The binder covers a patch made mostly of loops on a bacterial 2Fe-2S ferredoxin-type domain-containing protein. A proline, a glycine and a leucine offer surfaces for packing, with glutamates nearby and a lysine contributed by a helix.

Target sequence: MPLISFKKNRTPLSVEPGANLMKALLDGGLPVASSCGGDGVCAKCKIQILEGEQNLSPANETEKFLKESKGIPAGQRISCQCEVLGDITVDTTYW

Starting nanobody (VHH): EVQLVESGGGVVQPGGSLRLSCVASRIISFTGSPAWYRQTPGNQRDWLATIASNDILYYADSVKGRFTVSRDNAKNTVYLQMNSLRPEDTALYYCRDSQYDYWGQGTLVTVSS

Folding the sequences together gives this model.
């Protein structure tokens, strides 16, 4: 089971492979901003990936477009467009 | 709205086989990672198998080697082939796609002699 770890001393979340990152964080009680509910239009759900970015699904066309159009820096992913396939460590400015 | 409909459940003897189907209501569903879960009364839903978006297959240890997940994109359908069924596999079975936040009614599998 993939493990979502945090930079701060937070309890890691265990998720099934292929779980949506935004939904996994919300289900774990962590606030994730969203105005589109995960439809890939707002990019408010951006998350810093500290470790394990290779363990997320590759950026799909929706995420590539949003990262370019919204100026999302390298090292951040749009969590509603990510699937968790292995262990990752994440952080965000809005926690 | 996409709806996922599970079917193929029934009553089988231990050691038997069943194939479950999960059909999406729209032609372009299953754009995420389809997955199968099961639930017994009074318990949380347990994850069983996933077809990841990179086509790698993942299985829970409890079903690895006995269950096989697959998809047929032309039919907009995901399957769970269940072999060597045991009484502890008795449960309500659900499918879900990572892009959608729905649970259907599920399909009941009963394994009893």
């Amino acid at each position: 089971m993939p493990l979502i770890s945090f930079k701060k001393n937070r309890t890691p979340l265990s998720v099934e492979p292929g779980a949506n990152l935004m939904k996994a964080l919300l289900d774990g009680g962590l606030p994730v901003a969203s105005s589109c509910g995960g439809d890939g239009v707002c990019a408010k759900c951006k998350i810093q990936i500290l470790e394990g970015e290779q363990n997320l699904s590759p950026a799909n066309e929706t995420e590539k477009f949003l990262k370019e159009s919204k100026g999302i820096p390298a090292g951040q992913r749009i969590s509603c467009q990510c699937e968790v396939l292995g262990d990752i460590t994440v952080d965000t400015t809005y926690w | 709205e996409v709806q996922l409909v599970e079917s193929g459940g029934g009553v089988v003897q231990p050691g038997g086989s069943l194939r479950l189907s999960c059909v999406a209501s729209r032609i372009i569903s299953f754009t995420g990672s389809p997955a199968w879960y099961r639930q017994t009364p009074g318990n949380q839903r347990d994850w069983l198998a996933t077809i990841a978006s990179n086509d790698i297959l993942y299985y829970a240890d409890s079903v690895k080697g006995r269950f096989t997940v697959s998809r047929d994109n032309a039919k907009n359908t995901v399957y769970l082939q269940m072999n060597s069924l045991r009484p502890e596999d008795t449960a309500l079975y659900y499918c879900r796609d990572s892009q959608y936040d729905y649970w259907g009614q599920g399909t009941l599998v009963t394994v009893s002699s």

Numbering is sequential along each chain, with no antibody scheme. Initially, binder framework residues Y37 and W47 meet target E16, while binder W47, T50 and Y58 gather around target P17. Three binder serines, S33 in CDR1, S53 in CDR2 and S98 in CDR3, hydrogen-bond to target E83.

Each step modifies the parent, the best design so far. All structures and binding outcomes are in silico predictions, judged by a model's scoring of the interface rather than measured.

## Step 1: G32A, T50S, S53N and Y58I

Together, G32A, T50S, S53N and Y58I are predicted to weaken binding. In the parent, T50 and Y58 rest against target P17, with T50 hydrogen-bonding to its backbone, while S53 bonds to target E83 and G32 grazes it. The variant cannot be placed reliably, so either site could be responsible. The parent stays.

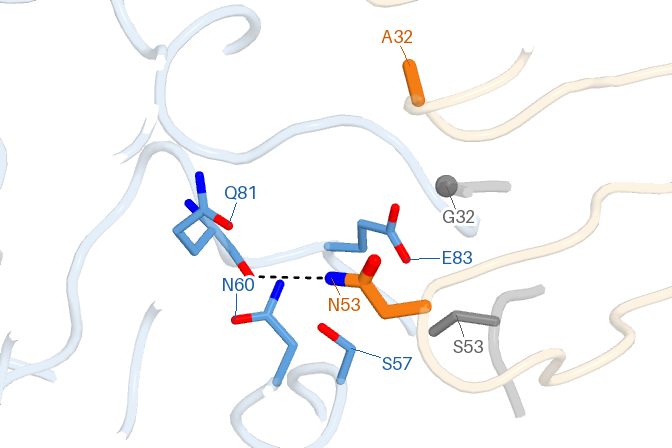
S53N and G32A near target S57, N60, Q81 and E83, with old side chains gray, new ones orange and target residues blue. The close-ups each come from a single predicted structure, whose polar contacts are dashed; the description keeps to bonds found in a majority of the models.

## Step 2: T50E

Computed binding goes down with T50E, which is dropped. Threonine supplies both a hydroxyl for the backbone of target P17 and compact packing against that residue. Although no dependable pose emerges, a longer, charged glutamate plausibly fits poorly here, especially near acidic target E16.

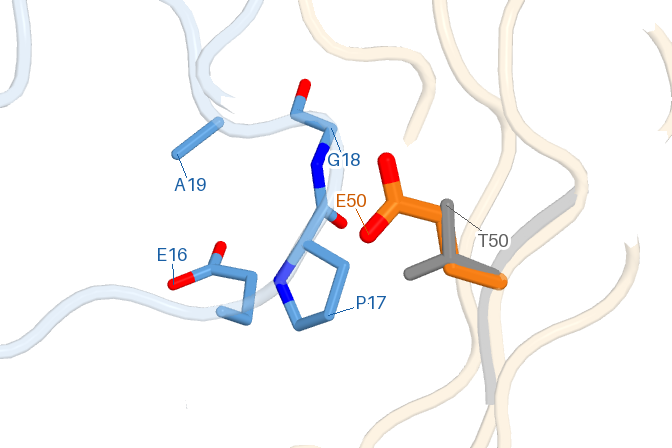
T50E laid onto the parent's pose beside target E16, P17, G18 and A19.

## Step 3: S33A

S33A is expected to enhance affinity and joins the parent. Alanine keeps the contact with target G18 and the backbone hydrogen bond to target E83, and trades the hydroxyl's bond to E83 for packing. Binder S98 also loses its bond to that glutamate. A close, small nonpolar fit apparently outweighs these hydrogen bonds, which must compete with water.

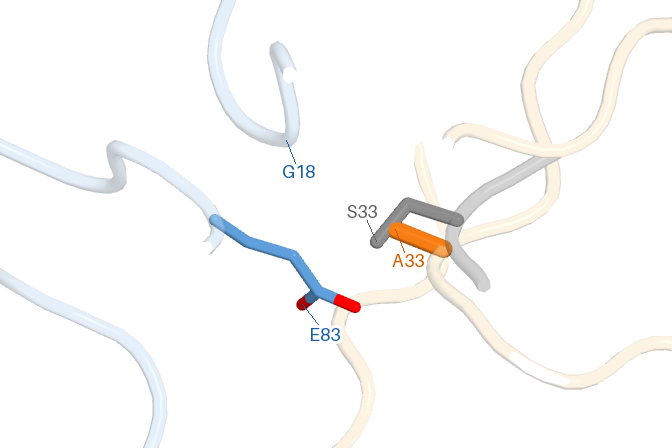
S33A beside target G18 and E83.

## Step 4: Y58V, R96Y, S98D and D101F

The combination Y58V, R96Y, S98D and D101F is far inferior by the score and is discarded. It removes the binder's Y58 ring from target P17 and L85, and its acidic D101 from beside target K23. It also puts a negative charge at position 98, which brushes target E83 in the parent; binder R96 has no steady contact there. Without a trustworthy pose, the loss cannot be assigned to one substitution.

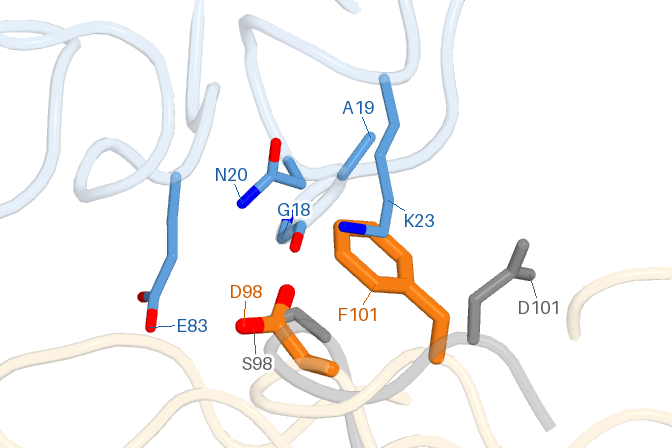
S98D and D101F laid onto the parent's pose near target G18, N20, K23 and E83.

## Step 5: S98F and Q99K

With S98F and Q99K, computed binding is essentially unchanged, and the parent stays. Where serine makes only glancing contacts, binder F98 lies against target E16, G18 and A19. Position 99 remains peripheral. Meanwhile, binder A33 loses its packing and backbone hydrogen bond with target E83, which may offset the new contacts.

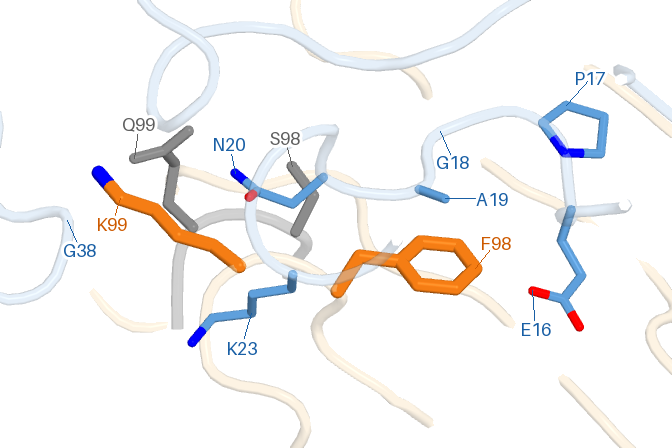
S98F and Q99K near target E16, G18, A19, K23 and G38.

## Step 6: N54F

N54F is predicted to destabilize the complex severely and is rejected. In the parent, this CDR2 asparagine sits against target P58. Aromatic rings often pair well with proline, but there may be too little room here, an inference that remains untested without a reliable pose.

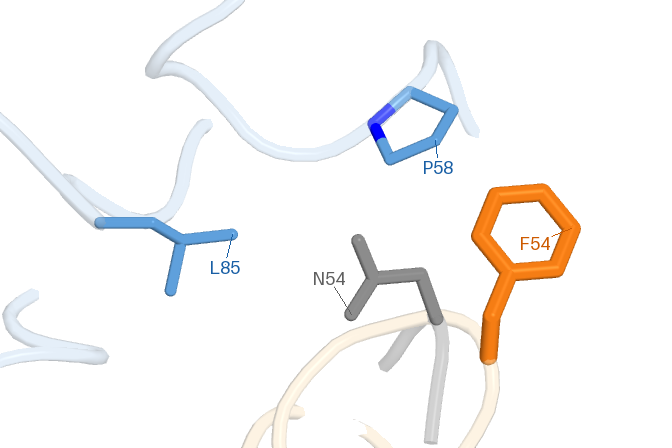
N54F laid onto the parent's pose near target P58 and L85.

## Step 7: I56R, Y58F, S98F and Y100R

The set I56R, Y58F, S98F and Y100R is predicted to strengthen binding, and all four carry forward. Binder F58 still covers target P17 and L85, so that packing does not need the tyrosine hydroxyl. Binder F98 again meets target E16, G18 and A19, and A33 again loses its backbone bond to target E83.

Binder R56 just reaches target L85, while R100, like the tyrosine before it, has no steady partner. Since S98F also appears in the neutral step 5, its companions probably matter, but none is isolated.

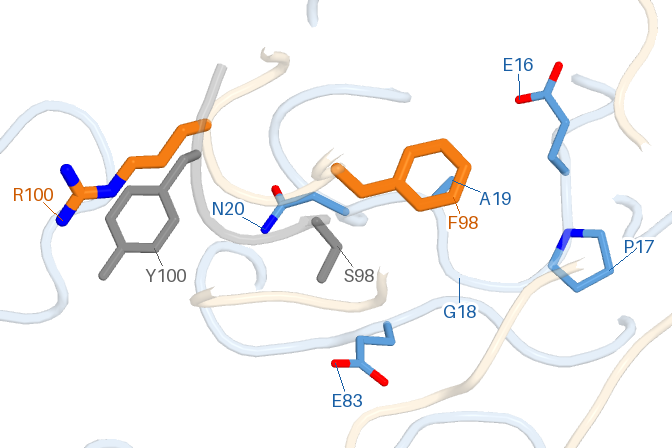
S98F and Y100R with target E16, G18, A19 and E83.

## Step 8: A52H and R96Y

Pairing A52H with R96Y is expected to reduce affinity greatly, so neither is kept. The parent's A52 tucks its methyl group against target L85, and its R96 skims target E16. Histidine may crowd the leucine, but the variant has no credible pose, and R96Y, also present in step 4, may contribute.

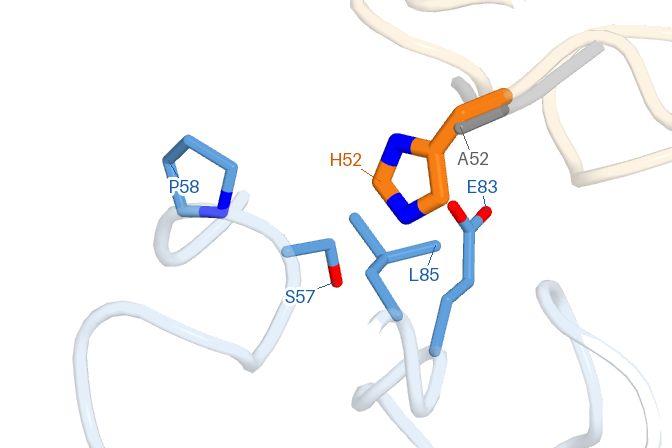
A52H laid onto the parent's pose near target S57, P58, E83 and L85.

## Step 9: G32S, A33L, T50W and R56K

Computed binding goes down sharply with G32S, A33L, T50W and R56K, and the parent stands. Binder G32 and R56 make only light contacts, whereas A33 and T50 fit directly against target G18 and P17, respectively. Leucine and tryptophan could hold that loop away from the binder, although the variant's placement is too uncertain to show this.

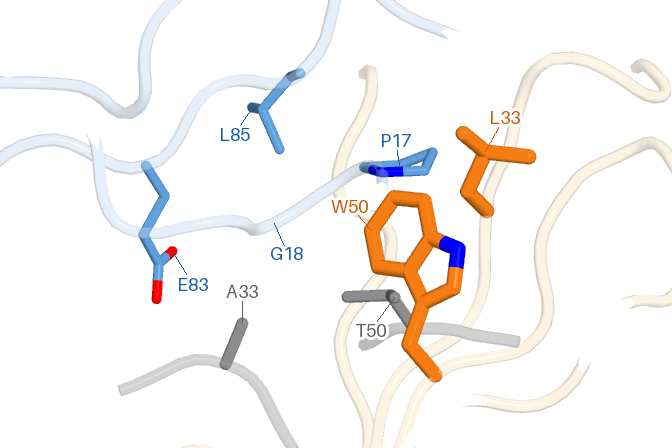
T50W and A33L near target P17, G18, E83 and L85.

## Step 10: F58H

F58H alone is predicted to weaken binding greatly and is set aside. Phenylalanine gives target P17 and L85 a broad hydrophobic face. The variant yields no convincing pose, but histidine's smaller, more polar ring probably suits these nonpolar neighbours poorly. Aromatic character alone seems insufficient.

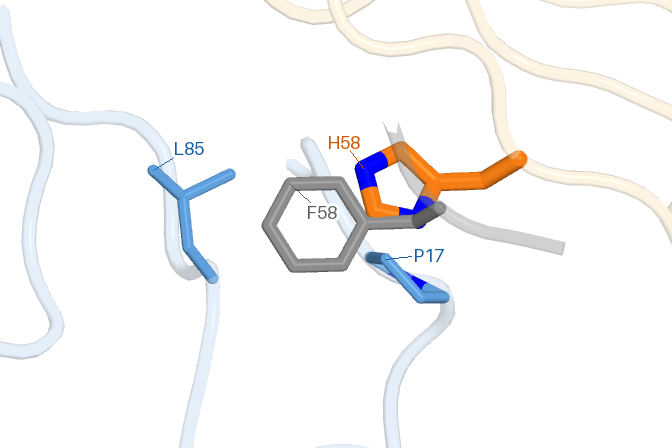
F58H beside target P17 and L85.

## Step 11: P34A

P34A is superior by the score and enters the parent. Neither residue contacts the target steadily, and binder N54 loses its packing against target P58, so the contacts do not explain the gain. Removing proline may relax the backbone next to binder A33.

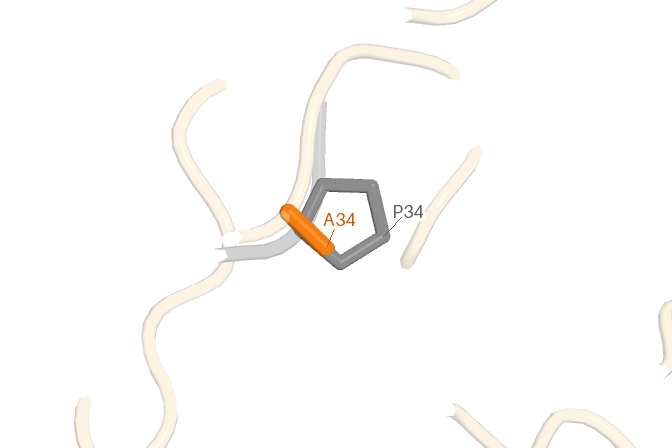
P34A, with no target residue close enough to be drawn.

## Step 12: I28Y and D55G

I28Y and D55G are together predicted to stabilize the complex, and both are retained. Neither position has a steady target contact before or after. Elsewhere, binder A33 regains its backbone bond to target E83 and binder N54 returns to target P58, although binder R96 approaches the like charge of target K23. The benefit is probably indirect, perhaps through the shapes of CDR1 and CDR2, and cannot be credited to either substitution alone.

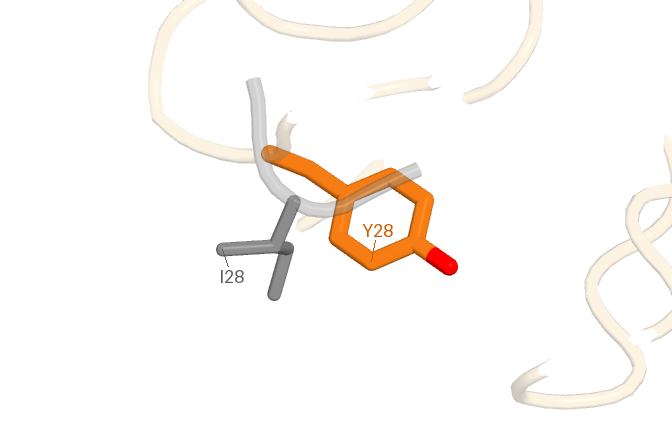
I28Y, with no target residue within drawing range.

## Step 13: A52F

A52F is expected to reduce affinity steeply and is not adopted. A large ring replaces the methyl group that meets target L85, and the binder can no longer be placed with confidence. Taken with step 8, this suggests that position 52 has room only for a small side chain.

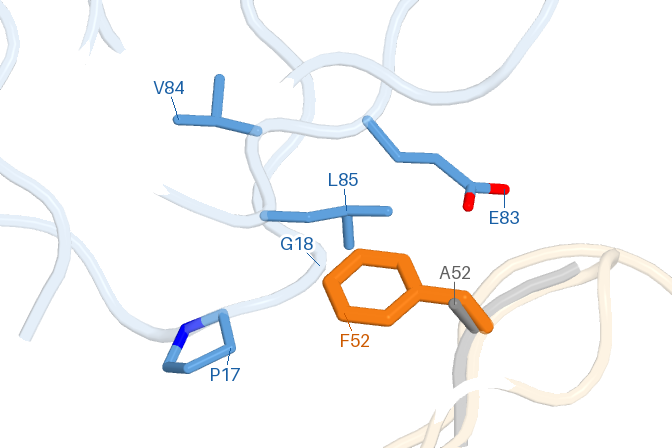
A52F laid onto the parent's pose near target P17, G18, E83, V84 and L85.

## Step 14: R56I and F98S

The double reversion R56I and F98S is inferior by the score, leaving the parent in place. Position 56 loses its light touch on target L85, and serine only grazes the loop where F98 covers target G18 and A19. Binder Y37 loses packing against target E16, and a salt bridge that binder R100 by now makes with target D39 disappears.

New hydrogen bonds from binder Q99 to target G18 and N20 apparently fail to compensate, even with binder R96 no longer close to target K23.

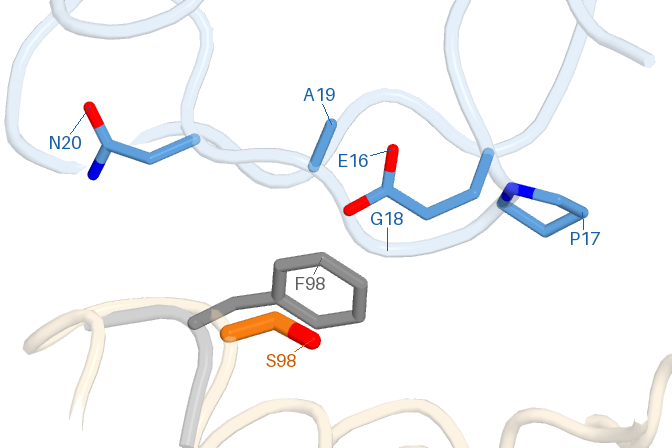
F98S beside the target loop from E16 to N20.

## Step 15: G32S

Computed binding goes down with G32S, so glycine stays. Both residues only brush target E83, and binder Q99 gains a hydrogen bond to the backbone of target C80. These contacts leave the decline unexplained; glycine may permit a CDR1 conformation less accessible to serine.

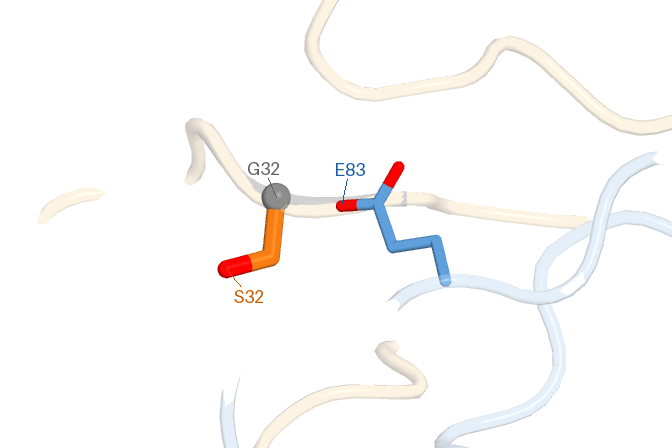
G32S beside target E83.

## Step 16: F58G

F58G is predicted to destabilize the complex markedly and is discarded. Glycine gives up the ring's contacts with target P17 and L85. Binder R56 settles against that leucine but seems a poor replacement. As in step 10, the result points to a need for a large hydrophobic side chain.

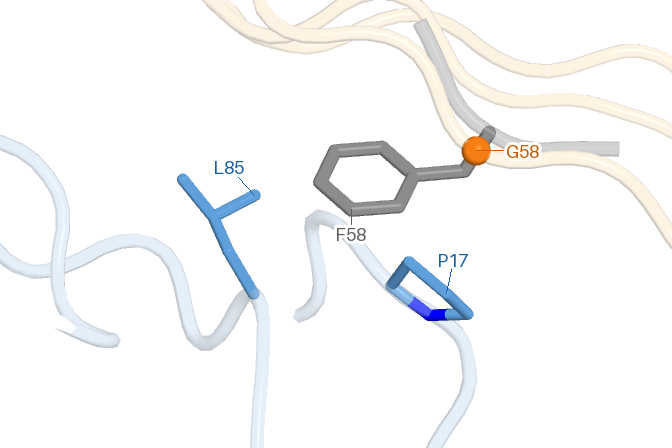
F58G beside target P17 and L85.

## The resulting design

The best design comes from step 12 and carries I28Y, S33A, P34A, D55G, I56R, Y58F, S98F and Y100R. It is far superior to the start by the score, and its interface is predicted with moderate confidence.

Final sequence: EVQLVESGGGVVQPGGSLRLSCVASRIYSFTGAAAWYRQTPGNQRDWLATIASNGRLFYADSVKGRFTVSRDNAKNTVYLQMNSLRPEDTALYYCRDFQRDYWGQGTLVTVSS

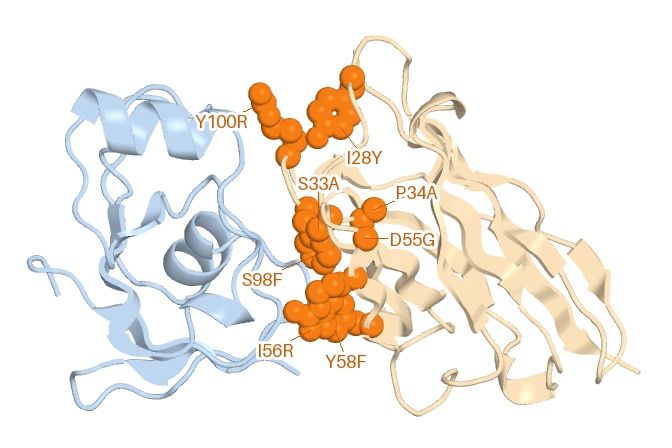
The whole final complex, with the target pale blue, the binder pale orange and side chains that differ from the start as orange spheres.

## What this target wants from a binder

The predictions favor close packing around target P17, G18 and L85: W47 and a compact T50 on the binder, a hydrophobic ring at 58, and small alanines at 33 and 52. Phenylalanine at binder position 98 also appears useful, though it is never tested alone.

Polar contacts complete the modelled interface. Binder Y37 hydrogen-bonds to target E16, and binder S53 and the A33 backbone hold target E83. Binder R96, R100 and D101 form salt bridges with target E16, D39 and K23, respectively, though their individual worth is unknown.

The predictions disfavor bulky rings at binder positions 52 and 54, glutamate at 50, serine in place of G32, and a small or polar residue at 58. Large side chains at 33 and 50 are also suspect, though tested only within a group.